Substitutions in a nanobody against an HTH crp-type domain-containing protein

The target was an HTH crp-type domain-containing protein from a bioreactor metagenome, possibly a single domain of it: MQYIKSLSLNSQGMNRKITMLTQKTLRENILEYLKQQTILQNSATVLLPISKKELADYLGVQRPSLFRELKNLKEEGLIEINNRSVRIVR

The starting nanobody, numbered sequentially like the target, was: QVQLVESGGGSAQPGGSLRLSCAVSGSTSDVSLLGWFRQAPGKQRELVARIARDDGATNYADSVKGRFTISRDNGWNTVYLQSNSLKPEDSAVYYCNVHVFYRAVRPYYAYWGQGTQVTVSS

Folding the sequences together gives this model.
Amino acid sequence: MQYIKSLSLNSQGMNRKITMLTQKTLRENILEYLKQQTILQNSATVLLPISKKELADYLGVQRPSLFRELKNLKEEGLIEINNRSVRIVR
Amino acid sequence: QVQLVESGGGSAQPGGSLRLSCAVSGSTSDVSLLGWFRQAPGKQRELVARIARDDGATNYADSVKGRFTISRDNGWNTVYLQSNSLKPEDSAVYYCNVHVFYRAVRPYYAYWGQGTQVTVSS
Repeated sequence: MQYIKSLSLNSQGMNRKITMLTQKTLRENILEYLKQQTILQNSATVLLPISKKELADYLGVQRPSLFRELKNLKEEGLIEINNRSVRIVR
Repeated sequence: QVQLVESGGGSAQPGGSLRLSCAVSGSTSDVSLLGWFRQAPGKQRELVARIARDDGATNYADSVKGRFTISRDNGWNTVYLQSNSLKPEDSAVYYCNVHVFYRAVRPYYAYWGQGTQVTVSS
């Protein structure tokens, strides 16, 4: 599930609701989260602000699924990750 | 809300050291990341060092690795930046920064200090 849009749904009642039924893949959700963190942290390299267990809960997935996808993204060269330090490769 | 007050800036010779401190007070229970940024005249503010509150994980800008160390006291009331082997290019205003992450909403605030000047002679 998208990390933020669930929080806005009740207060807005708008056409702009983003539902849990979007077809975004887990990897797209991870990359969107990291991109937003680069903005919030004012840095191209993100230090994850929460544990990976908490991140899995935030994204609405099981922990093994998150770990598997992070590994895939790293192996595919789409992110650089060392412990909690993460960068989206350009 | 969180208040941040930097201190420890000043002038140094090349190769010298300065220890920057950031006093952290206020509603700090949801602080998740603490860090130091710097901004030289005409440049964008850049990350120097960051530390996670929960497990102490750090990251550093490549330009300061091996020379600067971020740390904190036991109570997380003070965050430090030990700045060794200073170079003229380290001259900048250094800002303390914290991020508050609340799971039900996006991080509520990024808080910034007023900044402390570090000047290294060329």

All structures and binding effects here are model predictions, so experiments might show something different.

The first step, L33Y in CDR1, was predicted to be deleterious, and the starting design remained the incumbent. Neither version could be placed reliably on the target, so contacts could not explain why the larger aromatic side chain fared worse.

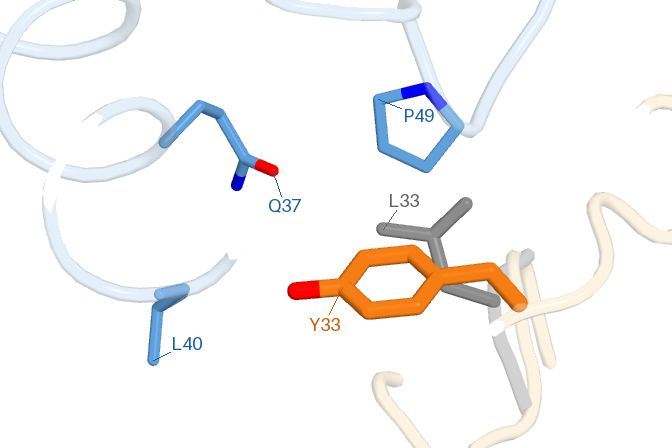
L33Y near target Q37, L40 and P49, with the old side chain in gray, the new one in orange and target residues in blue. Only one of the repeated predictions is pictured each time, with dashes for its possible hydrogen bonds; the text follows the consensus of the predictions, so the two can differ.

P107S in CDR3 was predicted to improve binding greatly and became the incumbent. The nanobody now had a credible binding mode, although the serine made no consistent contact with the target. The effect was presumably indirect: proline restricts the backbone, and replacing it may have let the loop present its other side chains.

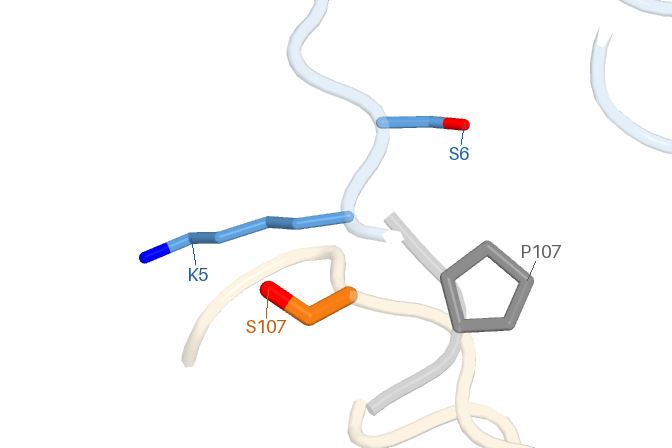
P107S with target K5 and S6.

S32T in CDR1 scored above the incumbent and was carried forward. Both residues lay against target P49, and the nanobody shifted on the target. Threonine keeps the hydroxyl and adds a methyl group, which may have fitted the nonpolar proline ring more snugly.

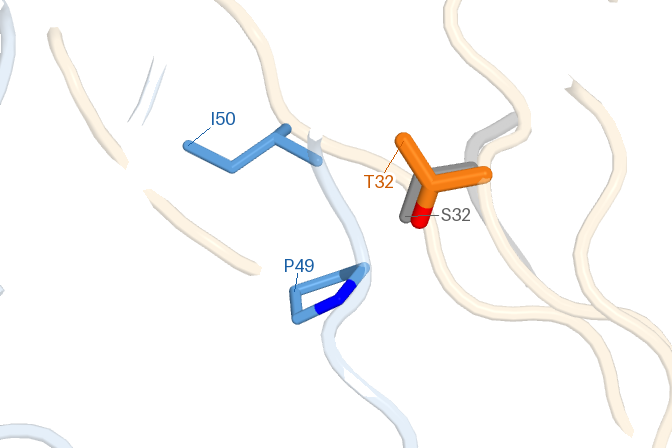
S32T with target P49 and I50.

The CDR2 pair D54E/A57M was predicted to be neutral and was not kept. Binder D54 had formed a salt bridge with target R84, whereas E54 rested against target S51 and R84. Methionine extended alanine's contact with R84 to target L47 and N83. Meanwhile, binder R50 lost its packing on target Q41 and traded a hydrogen bond to that residue's backbone for one to the backbone of target T45. Gains and losses may have cancelled.

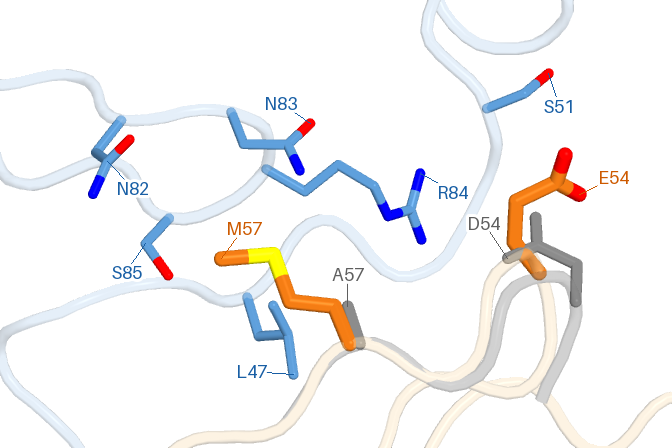
D54E/A57M with target L47, S51, N83 and R84.

R50K/R103Q, spanning CDR2 and CDR3, scored far below the incumbent. Binder R50 had hydrogen-bonded to both the side chain and backbone of target Q41 while lying against it and target L47. Lysine kept the side-chain bond and the L47 contact but switched to the backbone of target T45. Glutamine lost the salt bridge from binder R103 to target E54. In the shifted complex, binder D54 approached the like-charged E54, and binder F101 left target I50. This step could not apportion blame between the substitutions.

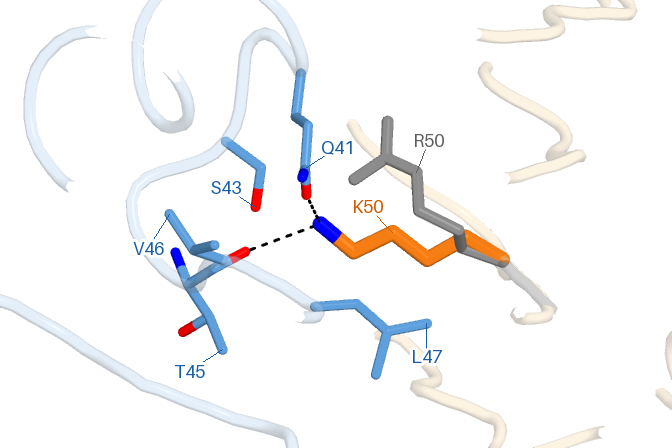
R50K with target Q41, T45 and L47.

T32Y in CDR1 was predicted to be highly damaging. Tyrosine still met target P49, but the nanobody moved, binder L33 lost P49, and binder R50 swung from the backbone of target Q41 to that of T45. Given the earlier gain from threonine, this position seemed to have room for a methyl group but not a ring.

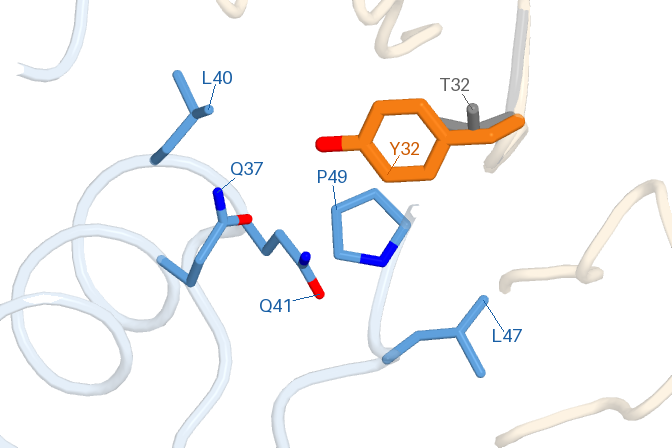
T32Y with target Q41, L47 and P49.

V105L in CDR3 was predicted to be harmless but brought no gain, so valine stayed. Neither side chain engaged the target consistently, which probably left the extra carbon with nothing to do.

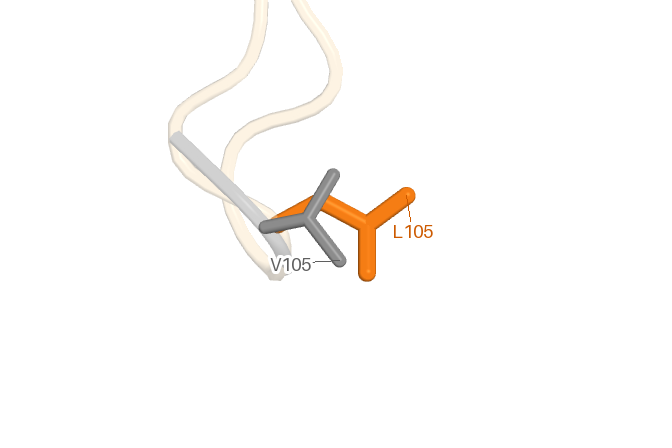
V105L, with no target residue close enough to be drawn.

R103N in CDR3 was predicted to impair binding severely. The short, neutral asparagine lost arginine's packing and salt bridge with target E54 and found no lasting partner. As the nanobody shifted, binder A52, F101 and Y108 lost contact with target L47, I50 and Y58, respectively. The charge pair therefore appeared to help position the wider interface.

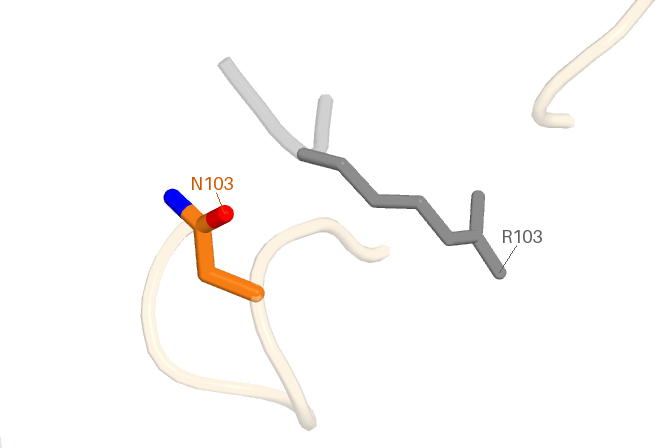
R103N, with no target residue near enough to be shown.

R106F, also in CDR3, scored far below the incumbent. Arginine had lain against target Y58 and hydrogen-bonded to its backbone. Phenylalanine kept the packing, but its side chain has no hydrogen-bond donor, and the binding mode changed. Nonpolar contact alone seemed insufficient here.

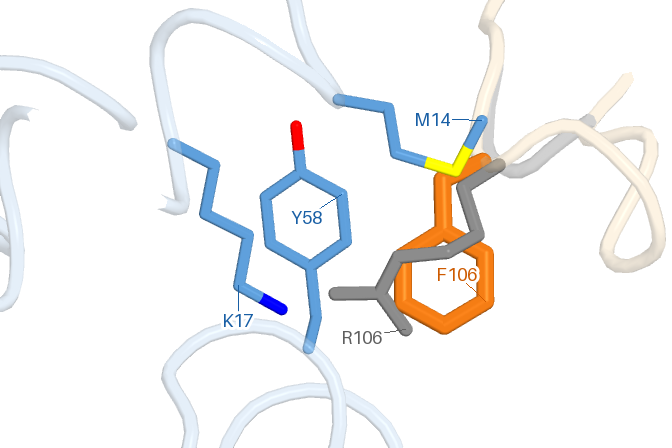
R106F with target M14, K17 and Y58.

The next step, F101V in CDR3, was predicted to be strongly deleterious. The phenyl ring had sat against target I50 and Y58, and with valine the nanobody could no longer be placed with confidence. A short, branched side chain probably could not span this hydrophobic patch.

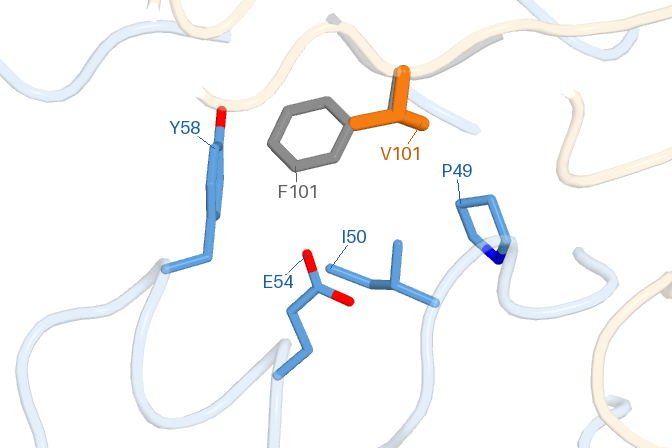
F101V, laid onto the earlier design's pose, with target P49, I50, E54 and Y58.

R50T in CDR2 was predicted to be very harmful. Threonine lost the hydrogen bonds to target Q41 and only grazed target L47. The nanobody settled differently, with binder F37 meeting Q41, the backbone of binder R45 bonding to target N42, and binder N59 bonding to the backbone of target T45. These additions apparently could not replace arginine's reach and hydrogen-bond donors.

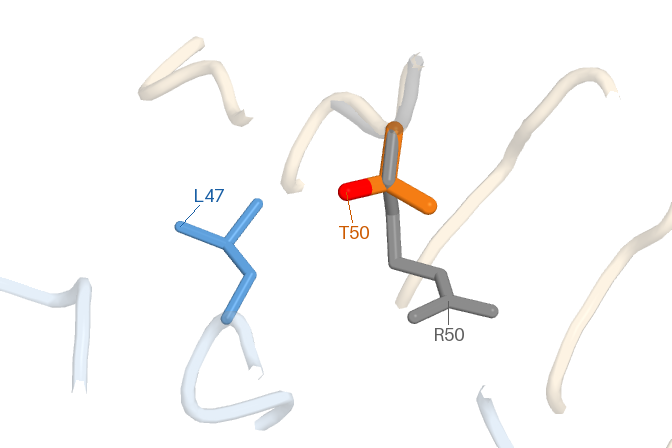
R50T with target L47.

D54S in CDR2 scored about level with the incumbent and was not adopted. The salt bridge to target R84 became a hydrogen bond. A charge at this position seemed dispensable, perhaps because binder D55 also paired with that arginine.

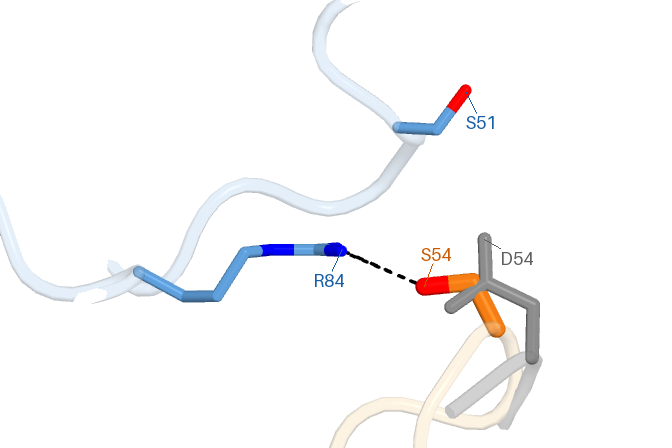
D54S with target S51 and R84.

L33V in CDR1 was predicted to impair binding. Leucine had touched target Q41, L47 and P49, while the shorter valine missed Q41. Binder R50 also lost its packing and backbone bond with Q41, turning to target T45. A similar R50 rearrangement had accompanied the neutral D54E/A57M, so leucine's lost reach may have been the more important change.

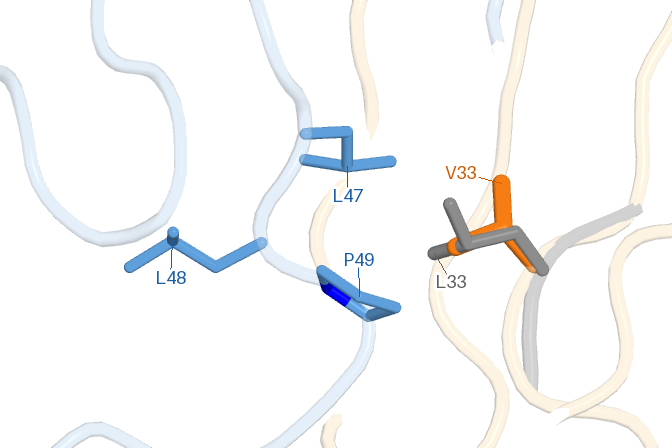
L33V with target L47, L48 and P49.

D55E in CDR2 was predicted to be tolerated, without displacing the incumbent. Glutamate kept the salt bridge to target R84 but not aspartate's packing against it. Binder D54 lost its own bridge to R84, and binder F101 lost target I50. As with D54S, a single acidic partner seemed enough for R84.

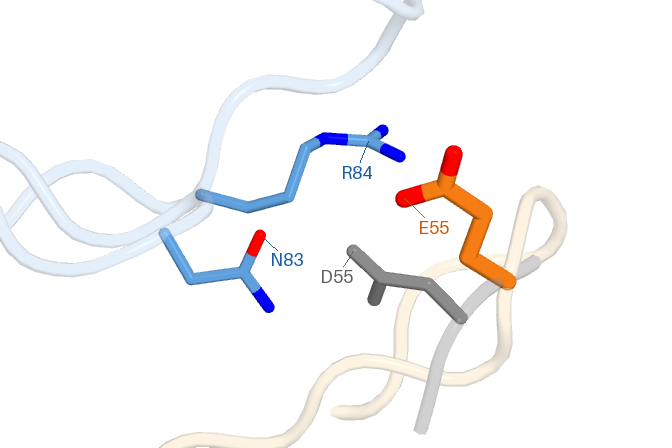
D55E with target N83 and R84.

Y108F in CDR3 was predicted to be advantageous and became the incumbent. Tyrosine had hydrogen-bonded to target Y33 and nestled among target Y33, L40, P49 and Y58. Phenylalanine gave up that bond and the L40 contact, kept the other packing and gained target I50. This largely hydrophobic site may have suited a plain ring better, since burying a hydroxyl has a cost that a hydrogen bond does not always repay.

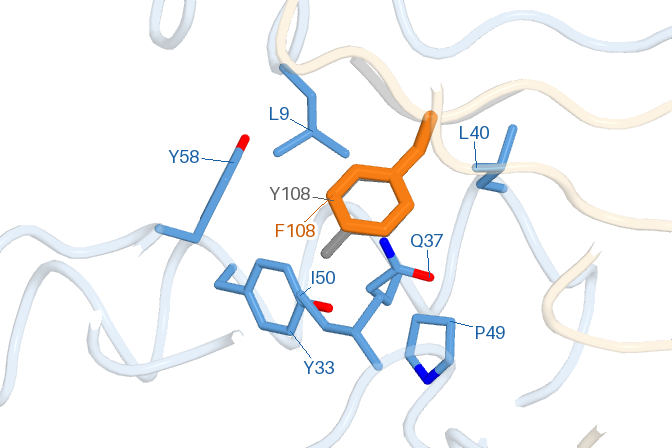
Y108F with target Y33, L40, P49, I50 and Y58.

A110I in CDR3 scored far below the new incumbent. Both residues contacted target L40, but the nanobody moved. The contacts alone did not explain the size of the drop, though the bulky, branched isoleucine may have crowded a close fit.

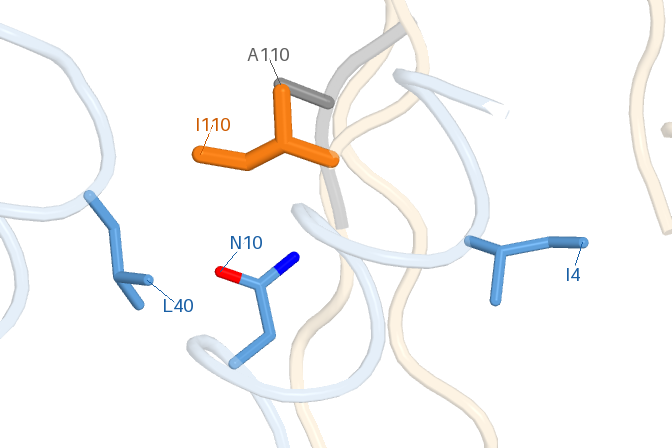
A110I with target I4, N10 and L40.

Next door, Y109L was predicted to be neutral, and tyrosine was retained. It had only brushed target N10 and L40, and leucine just skimmed L40, suggesting a peripheral position.

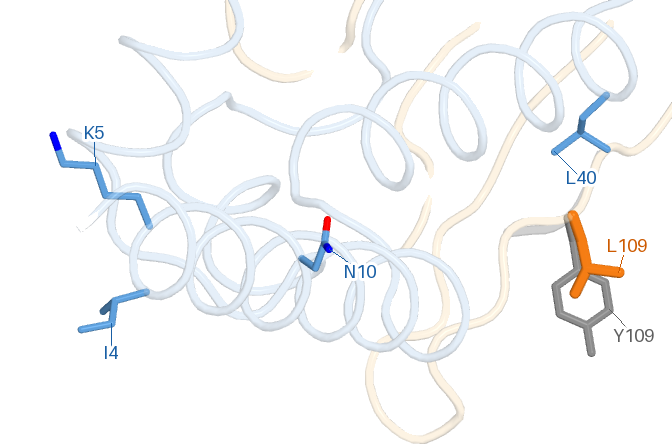
Y109L with target I4, K5, N10 and L40.

The CDR3 pair F101N/F108I was predicted to be severely damaging. Both rings had contacted target I50 and Y58, with binder F108 also reaching target Y33 and P49, and without them no reliable complex emerged. F101V suggested that losing the ring at 101 could have been enough, so the effect of F108I itself remained unknown.

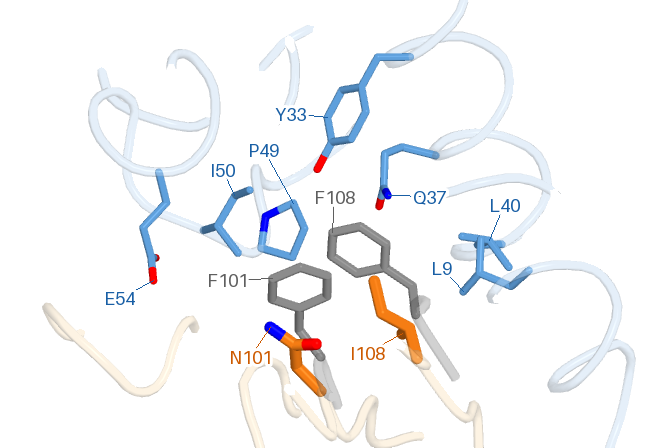
F101N/F108I with target Y33, P49, I50 and E54.

N59F/A110P, in CDR2 and CDR3, was predicted to be helpful and was kept. Binder N59 had made only glancing contact with target T45, L47 and S85, whereas phenylalanine settled against T45. Proline preserved alanine's contact with target L40, and the nanobody shifted. The phenyl ring may have added useful packing, and the compact proline may have stiffened the loop without isoleucine's bulk, but neither substitution was tested alone.

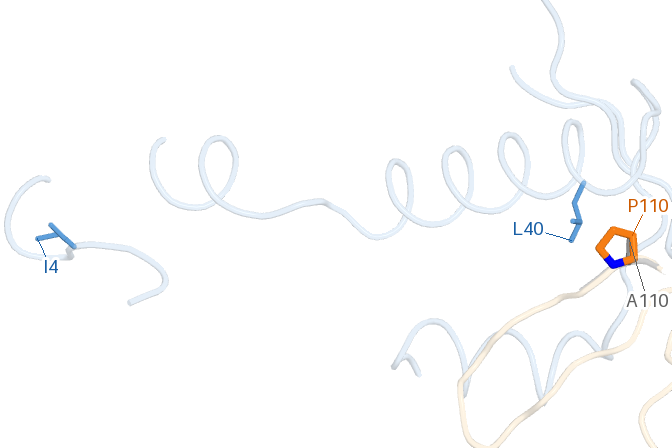
A110P with target I4 and L40.

The best design overall carried S32T/N59F/P107S/Y108F/A110P, scored far above the start and had a confidently predicted interface: QVQLVESGGGSAQPGGSLRLSCAVSGSTSDVTLLGWFRQAPGKQRELVARIARDDGATFYADSVKGRFTISRDNGWNTVYLQSNSLKPEDSAVYYCNVHVFYRAVRSFYPYWGQGTQVTVSS

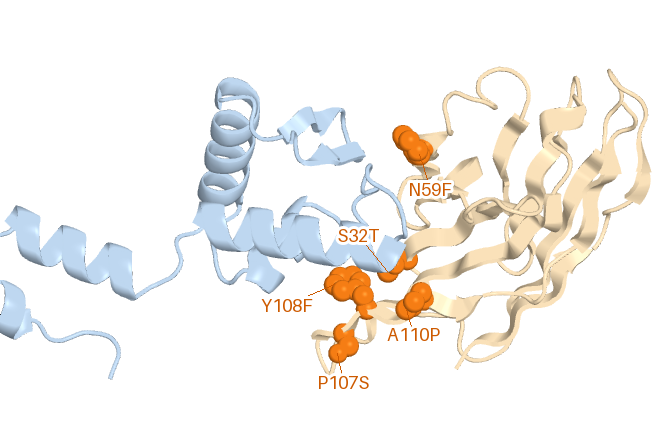
The final complex, with the target in pale blue, the nanobody in pale orange and side chains that differ from the start as orange spheres.

Taken together, the predictions favored aromatic rings at binder positions 101 and 108, covering the target surface formed by Y33, L40, P49, I50 and Y58, with phenylalanine preferred to tyrosine at 108. Around that core they favored arginines with distinct polar partners: binder R50 with target Q41, binder R103 with target E54, and binder R106 with the backbone of target Y58. Target R84 was paired with binder D54 and D55, where modest changes that left an acidic partner were tolerated, as was leucine at the peripheral binder positions 105 and 109.

Elsewhere on the binder, the predictions favored a close match in size and shape: threonine at 32 against target P49, leucine at 33 across target Q41, L47 and P49, and phenylalanine at 59 together with proline at 110 against target T45 and L40. Serine was strongly preferred to proline at 107, probably for the sake of loop shape. The changes they argued against were bulky side chains at binder positions 32 and 110, valine or tyrosine at 33, replacing any of those interface arginines, and removing the ring at 101.